User: The target is an apoptosis inducing membrane protein from Pseudomonadota, or possibly one domain of it: MAKYITLDTANDGNVHINTDQILYAETASSTAGDIYLSNGTHKLTVTGTGLTSGFAENVNTALVTAAETSWTNAAVAVSKDGGLVFTSIAIGTV

The starting design is a 66-residue minibinder: MTAEELEEELRRLLAEVDSDRDRLIITNLLAFIEYQRNRGQPLSDKEIRIILKAIDRIRRRAAARS

Backbone model:
């Protein structure tokens, strides 16, 4: 199964993340959101603005949408509803 | 804690939380555990710790709302 979520970032462009690799997302601050990866060791940290307005909500909604989609090779865009801006994504350790 | 014990705790929590944010997180974690079971992949110690931290965060948010 090759389903993806996509974050539209200013510095890194459209970043596609395979949903098989994601546990869940959390908002860390107004400028940082974390996407915890299934390897248990790494996370992706999204730098942006306005993230307390819905980063966790919008990313986790995209994950549910991808899981409910019946076709393969789906890409679900993460919403910026709430005034979110995604600037960049970096890998980190948990 | 076993995967079955984590699933039971997540389902209990799902019935208690009143937040769409937290319901989405719980739903995603349950789906992940089921996906790994269907692939014959036991949860690693690190995965279990991350899920337990997520549960703790959700409980703290629920307590702050009440």
């Amino acid at each position: 199964m090759a389903k993806y979520i996509t974050l539209d970032t200013a510095n890194d462009g459209n970043v596609h993340i395979n949903t098989d690799q994601i546990l869940y997302a959390e908002t860390a601050s107004s400028t940082a959101g974390d996407i915890y990866l299934s390897n248990g060791t790494h996370k992706l940290t999204v730098t942006g603005t306005g993230l307390t307005s819905g980063f966790a909500e919008n990313v986790n909604t995209a994950l549910v949408t991808a899981a409910e989609t019946s076709w393969t090779n789906a890409a679900v865009a993460v919403s910026k509803d709430g005034g979110l801006v995604f600037t960049s994504i970096a890998i980190g350790t948990v | 804690m076993t995967a079955e014990e984590l699933e039971e705790e997540l389902r209990r929590l799902l019935a208690e939380v009143d937040s769409d944010r937290d319901r989405l997180i719980i739903t995603n974690l349950l789906a992940f555990i089921e996906y790994q079971r269907n692939r014959g992949q036991p949860l690693s110690d690190k995965e279990i710790r991350i899920i337990l931290k997520a549960i703790d965060r959700i409980r703290r948010r629920a307590a702050a709302r009440s």

Where do they meet?

Expert: The binder's second and third helices lie across target strands carrying Leu23, Tyr24, Glu26 and Tyr36. Flanking these are a helix bearing Ala56 to Val64, a loop from Ser38 to Thr41, and Asp20. All structures and binding effects here are computed, not measured.

User: Explain how R21E changes binding to the target.

Expert: It erodes predicted binding. The binder's Arg21, on helix 2, forms a salt bridge with the target's Glu26 and rests against Ala56 and Glu57. The variant has no reliable modelled placement, but a negative charge between these glutamates is probably repelled. The starting design stays.

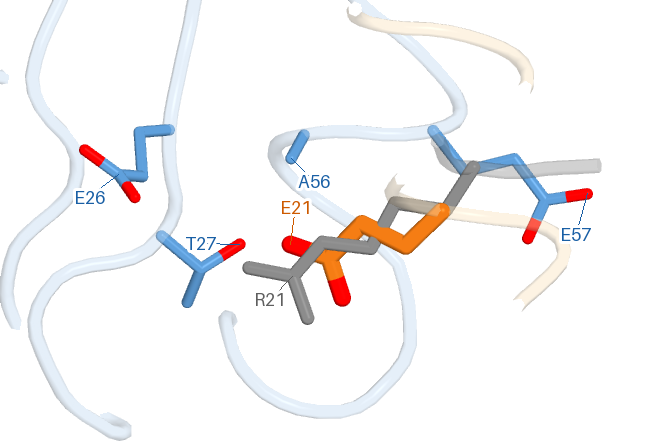
R21E near the target's Glu26, Ala56 and Glu57, with the old side chain gray, the new one orange and target residues blue. In every panel, a dashed line is a polar contact in that particular model; some don't hold up in repeat predictions, and the text doesn't count them.

User: I'm planning to introduce L24M and K46F. What happens to binding?

Expert: Predicted binding decreases, so neither is kept. Leu24, on helix 2, touches the target's Thr61. Lys46, on helix 3, lies against the target's Gly40 and hydrogen-bonds to Thr41, a bond phenylalanine's ring cannot make. With paired mutations and an uncertain complex, I can't divide the blame.

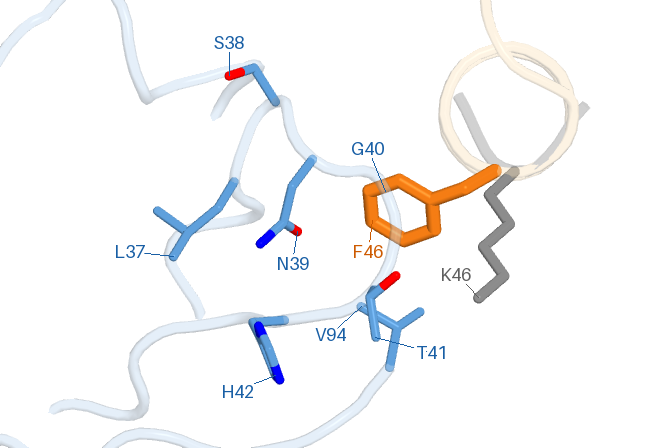
K46F overlaid on the earlier design's pose, beside the target's Ser38, Gly40 and Thr41.

User: Is the F32H variant a stronger binder than the best design so far?

Expert: Yes, it is predicted to be far stronger, and it becomes the best design so far. Phe32, on helix 2, contacts the target's Leu23 and Ser38, while histidine keeps only Leu23. That doesn't explain the gain, though a smaller, more polar ring may suit this border between a greasy side chain and a polar loop.

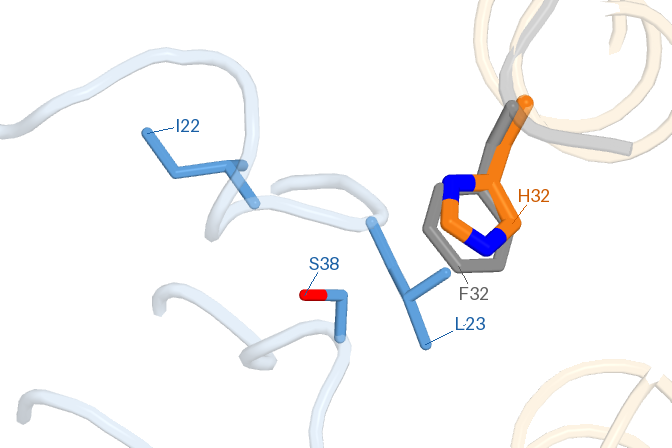
F32H beside the target's Ile22, Leu23 and Ser38.

User: Should I expect K46T with R61N to leave binding intact, or change it?

Expert: Expect a large change for the worse, so both are dropped. On helix 3, Lys46 reaches the target's Gly40 and Thr41, and Arg61 forms a salt bridge with Glu26. The variant can't be positioned with confidence. Both replacements are shorter and uncharged, so either could fall short of its partner.

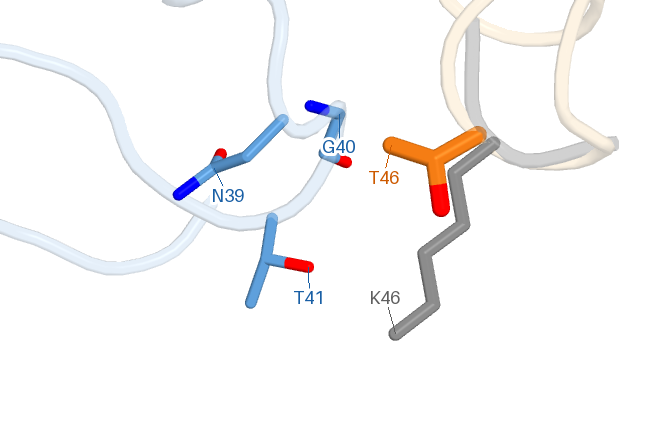
K46T overlaid on the earlier design's pose, near the target's Asn39, Gly40 and Thr41.

User: Briefly, how does R61K alone change binding?

Expert: It sharply erodes predicted binding, and Arg61 stays. Lysine preserves the positive charge, yet no dependable binding arrangement emerges. Pairing with the target's Glu26 may require arginine's longer reach and its flat guanidinium group, which can engage both carboxylate oxygens.

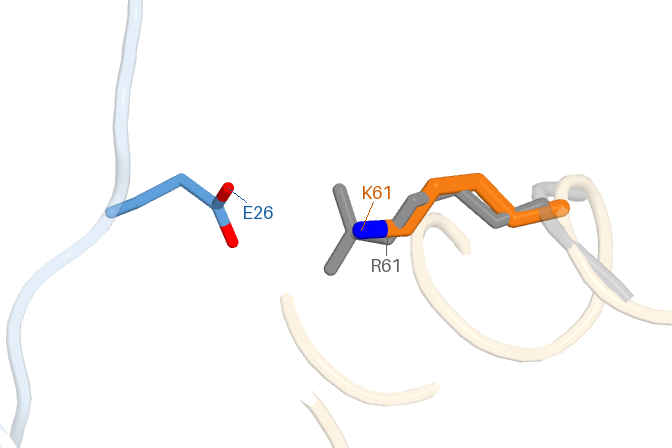
R61K overlaid on the earlier design's pose, near the target's Glu26.

User: Suppose I introduce Y35N and K46R. What happens?

Expert: Predicted binding stays about where it is, and the pair isn't adopted. Arg46 retains lysine's contacts with the target's Gly40 and Thr41, as suits another long hydrogen-bond donor. On helix 2, Tyr35 only grazes the target's Asp20 in the best design so far, and Asn35 makes no lasting contact. The binder's Arg39 picks up a salt bridge with that aspartate.

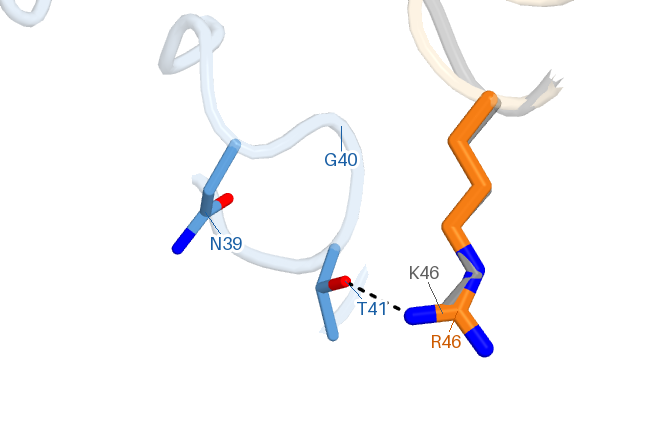
K46R beside the target's Asn39, Gly40 and Thr41.

User: Does L24M by itself make a stronger binder than the best design so far?

Expert: No, it is predicted to be much weaker, so Leu24 remains. In the current design, this leucine nestles against Glu57 and Asn60 on the target's helix. Methionine leaves the complex poorly defined. It is also hydrophobic, so leucine's compact, branched shape may be what matters.

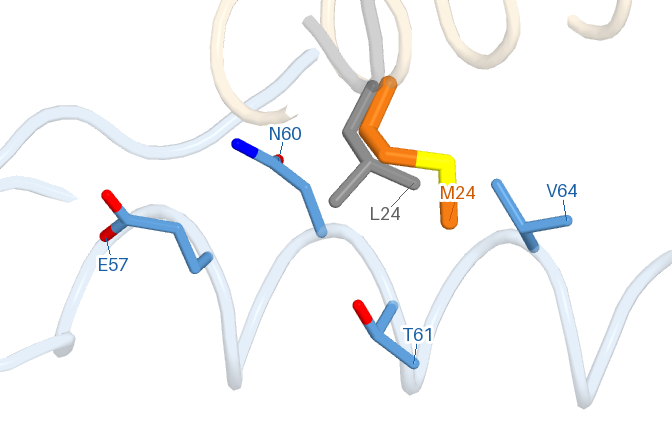
L24M near the target's Glu57, Asn60, Thr61 and Val64.

User: Should I expect D20R to preserve binding or change it?

Expert: Expect a change for the better, making this the best design so far. The binder's Asp20, on helix 2, has no persistent target contact. Arginine there hydrogen-bonds to the target's Thr61, and neighboring Arg21 gains a hydrogen bond to the backbone of the target's Thr27. Removing a negative charge near the target's Glu57 may also help.

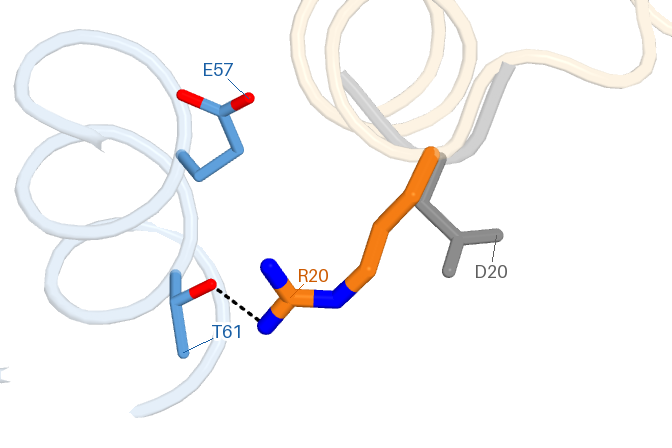
D20R near the target's Glu57 and Thr61.

User: Explain how R21E changes binding with Arg20 in place.

Expert: It erodes predicted binding severely and is discarded. Glu21 still touches the target's Ala56, but loses the Glu26 salt bridge, the Thr27 backbone bond and the packing on Glu57. The binder's Arg20 trades the target's Thr61 for Glu57, and its Arg57 trades Tyr36 for Glu26. These substitute salt bridges apparently cannot make up for Arg21.

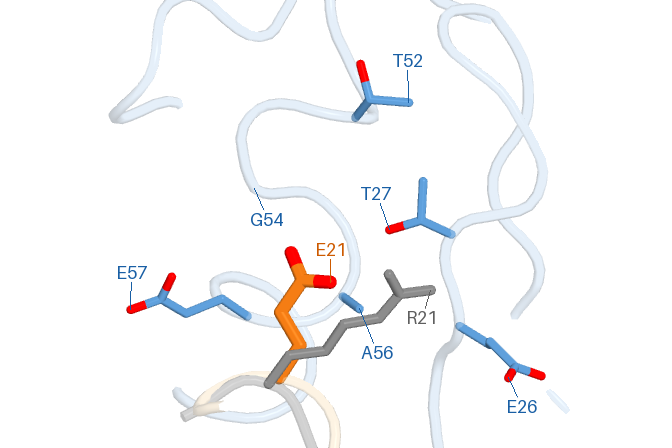
R21E among the target's Glu26, Thr27, Ala56 and Glu57.

User: What happens to binding if I introduce R21M and H32N?

Expert: Predicted binding decreases greatly, so neither carries forward. Of Arg21's target partners, Met21 keeps only Ala56. Asn32 still touches the target's Leu23 and adds a hydrogen bond to the Ile22 backbone. Elsewhere, the binder's Arg20 again switches from Thr61 to Glu57, its Arg57 releases Tyr36, and its own Thr27 meets the target's Val64. Losing Arg21's polar bonds is the likelier cause, but the mutations aren't separated.

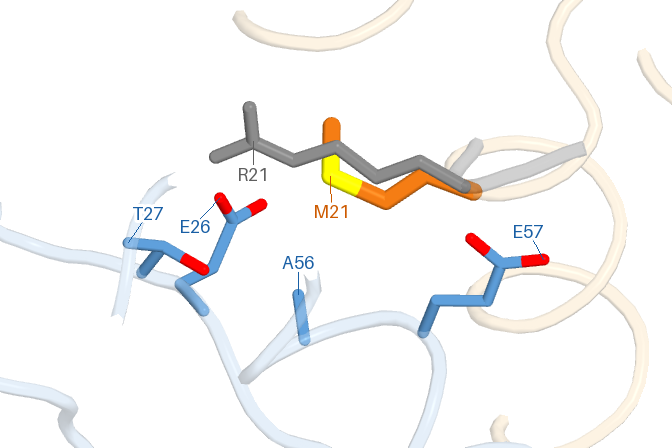
R21M among the target's Glu26, Thr27, Ala56 and Glu57.

User: Is the variant with Y35R and E47N stronger than the best design so far?

Expert: Yes, it is predicted to be stronger, and both mutations carry forward. Glu47, on helix 3, only skims the target's Leu23, Ser38 and Gly40. Asn47 settles against Leu23 and hydrogen-bonds to the backbone of Ser38 and Gly40, plausibly because a short, neutral amide can both donate and accept bonds.

Tyr35, which by now hydrogen-bonds to the target's Asp20, becomes an arginine that just brushes Ile22. The binder's Arg39 forms a salt bridge with Asp20, while its Arg57 loses the bond to Tyr36. Neither mutation can take sole credit.

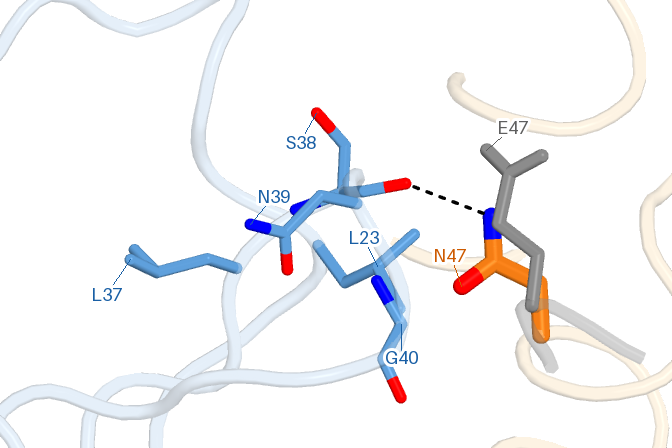
E47N beside the target's Leu23, Ser38 and Gly40.

User: Should I expect R61H to leave binding intact?

Expert: No, expect it to get worse, so Arg61 is retained. Histidine is shorter and mostly uncharged, and the salt bridge with the target's Glu26 disappears with nothing in its place. The binder's Ile50 also loses touch with the target's Tyr36. As with lysine, arginine's reach and shape seem hard to replace.

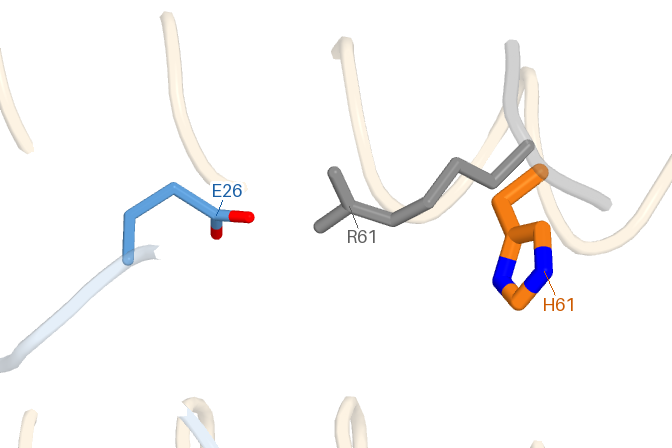
R61H near the target's Glu26.

User: How does I25M change binding?

Expert: It erodes predicted binding, so Ile25 stays. Both side chains lie against the target's Tyr24, but other helix 2 contacts shift. The binder's Asn28 gives up its hydrogen bonds to the target's Asn60 for one to the Leu23 backbone, and Arg21 leaves Ala56. The binder's Leu24 and Thr27 gain contacts with Thr61 and Val64, respectively. Isoleucine's stiffer shape may hold the helix in better register.

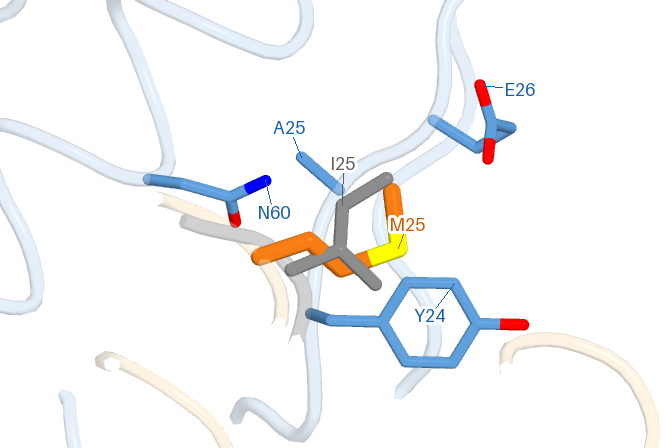
I25M near the target's Tyr24, Glu26 and Asn60.

User: I'm planning to combine R21E with I58L. What happens to binding?

Expert: Predicted binding drops steeply, and the pair is rejected. Neither residue at binder position 58, on helix 3, makes sustained target contact. Glu21 touches the target's Ala56 and hydrogen-bonds to Thr27, but the Glu26 salt bridge is gone. The binder's Arg20 pairs with Glu57, and Leu29 replaces Asn47 against the target's Leu23. Since R21E alone does harm in earlier designs, it is the probable cause.

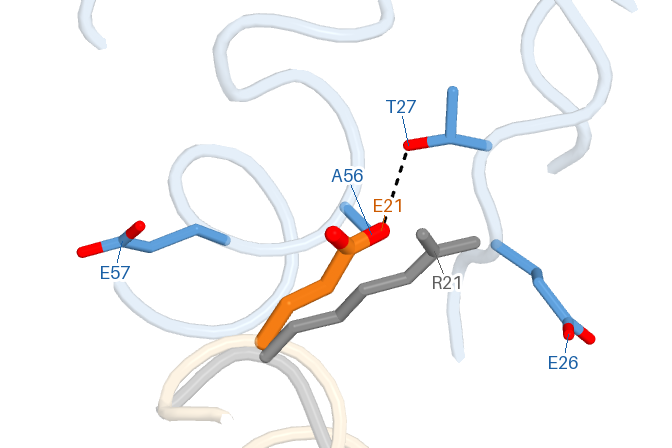
R21E near the target's Glu26, Thr27, Ala56 and Glu57.

User: Is the L29Y variant a stronger binder than the best design so far?

Expert: No, it is predicted to be far weaker, and Leu29 stays. This helix 2 leucine sits against the target's Tyr24, whereas the variant yields no trustworthy complex. A bulky, rigid ring with a hydroxyl may not fit a hydrophobic spot that accommodates leucine.

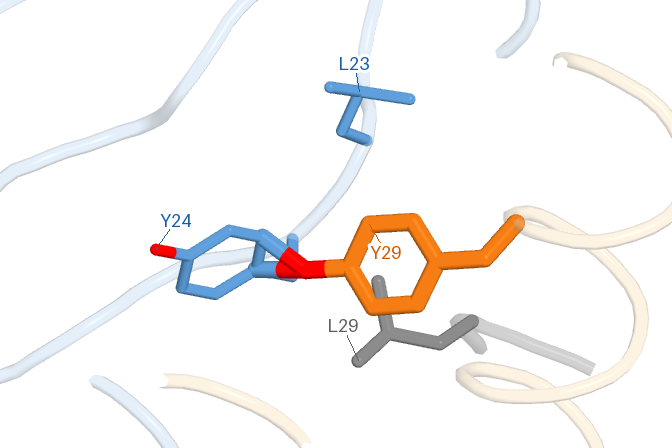
L29Y beside the target's Leu23 and Tyr24.

User: Should I expect R20Q to leave binding intact, or change it?

Expert: Expect it to stay essentially intact, with no gain to displace Arg20. In the best design so far, that arginine has only fleeting contact with the target's Thr61, and glutamine has no stable partner. This suggests that the benefit of D20R owes more to removing aspartate than to any particular arginine bond.

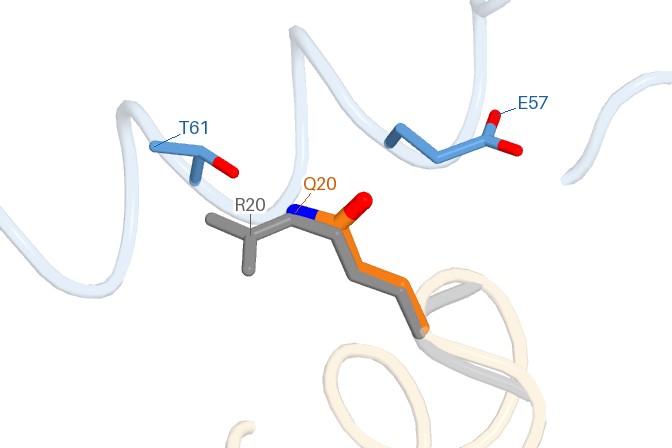
R20Q near the target's Glu57 and Thr61.

User: Which design is best overall?

Expert: The one with D20R, F32H, Y35R and E47N. It has a confidently modelled interface and is predicted to bind far better than the starting design: MTAEELEEELRRLLAEVDSRRDRLIITNLLAHIERQRNRGQPLSDKNIRIILKAIDRIRRRAAARS

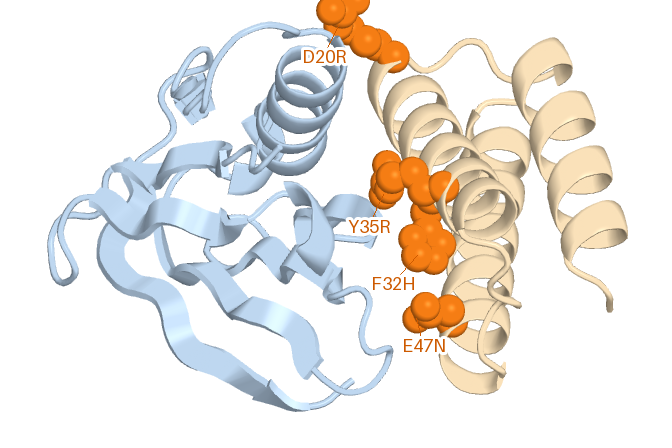
The final complex, with the target pale blue, the binder pale orange and side chains that differ from the start as orange spheres.

User: What does this target want from a binder?

Expert: The predictions favor arginines at binder positions 21 and 61, both pairing with the target's Glu26. They also favor branched hydrophobic residues along helix 2, with Leu24 against the target's helix and Ile25 and Leu29 against Tyr24. Histidine is preferred to phenylalanine at position 32, beside the target's Leu23.

Near the target's loop, the best design has a long, positive donor at 46 and asparagine at 47, although asparagine's benefit is seen only together with Arg35. Other modelled contacts, never probed by mutation, come from the binder's Asn28 on Asn60, Arg39 on Asp20, Ile50 on Leu23, Tyr36, Gly40 and Val94, and Ala54 and Arg57 on Tyr24. Binder position 20 accepts arginine or glutamine.

The predictions argue against acidic residues at binder positions 20 and 21, lysine or histidine at 61, methionine at 24 or 25, and tyrosine at 29. At this interface, preserving charge or hydrophobicity often isn't enough, and side-chain shape appears to matter too.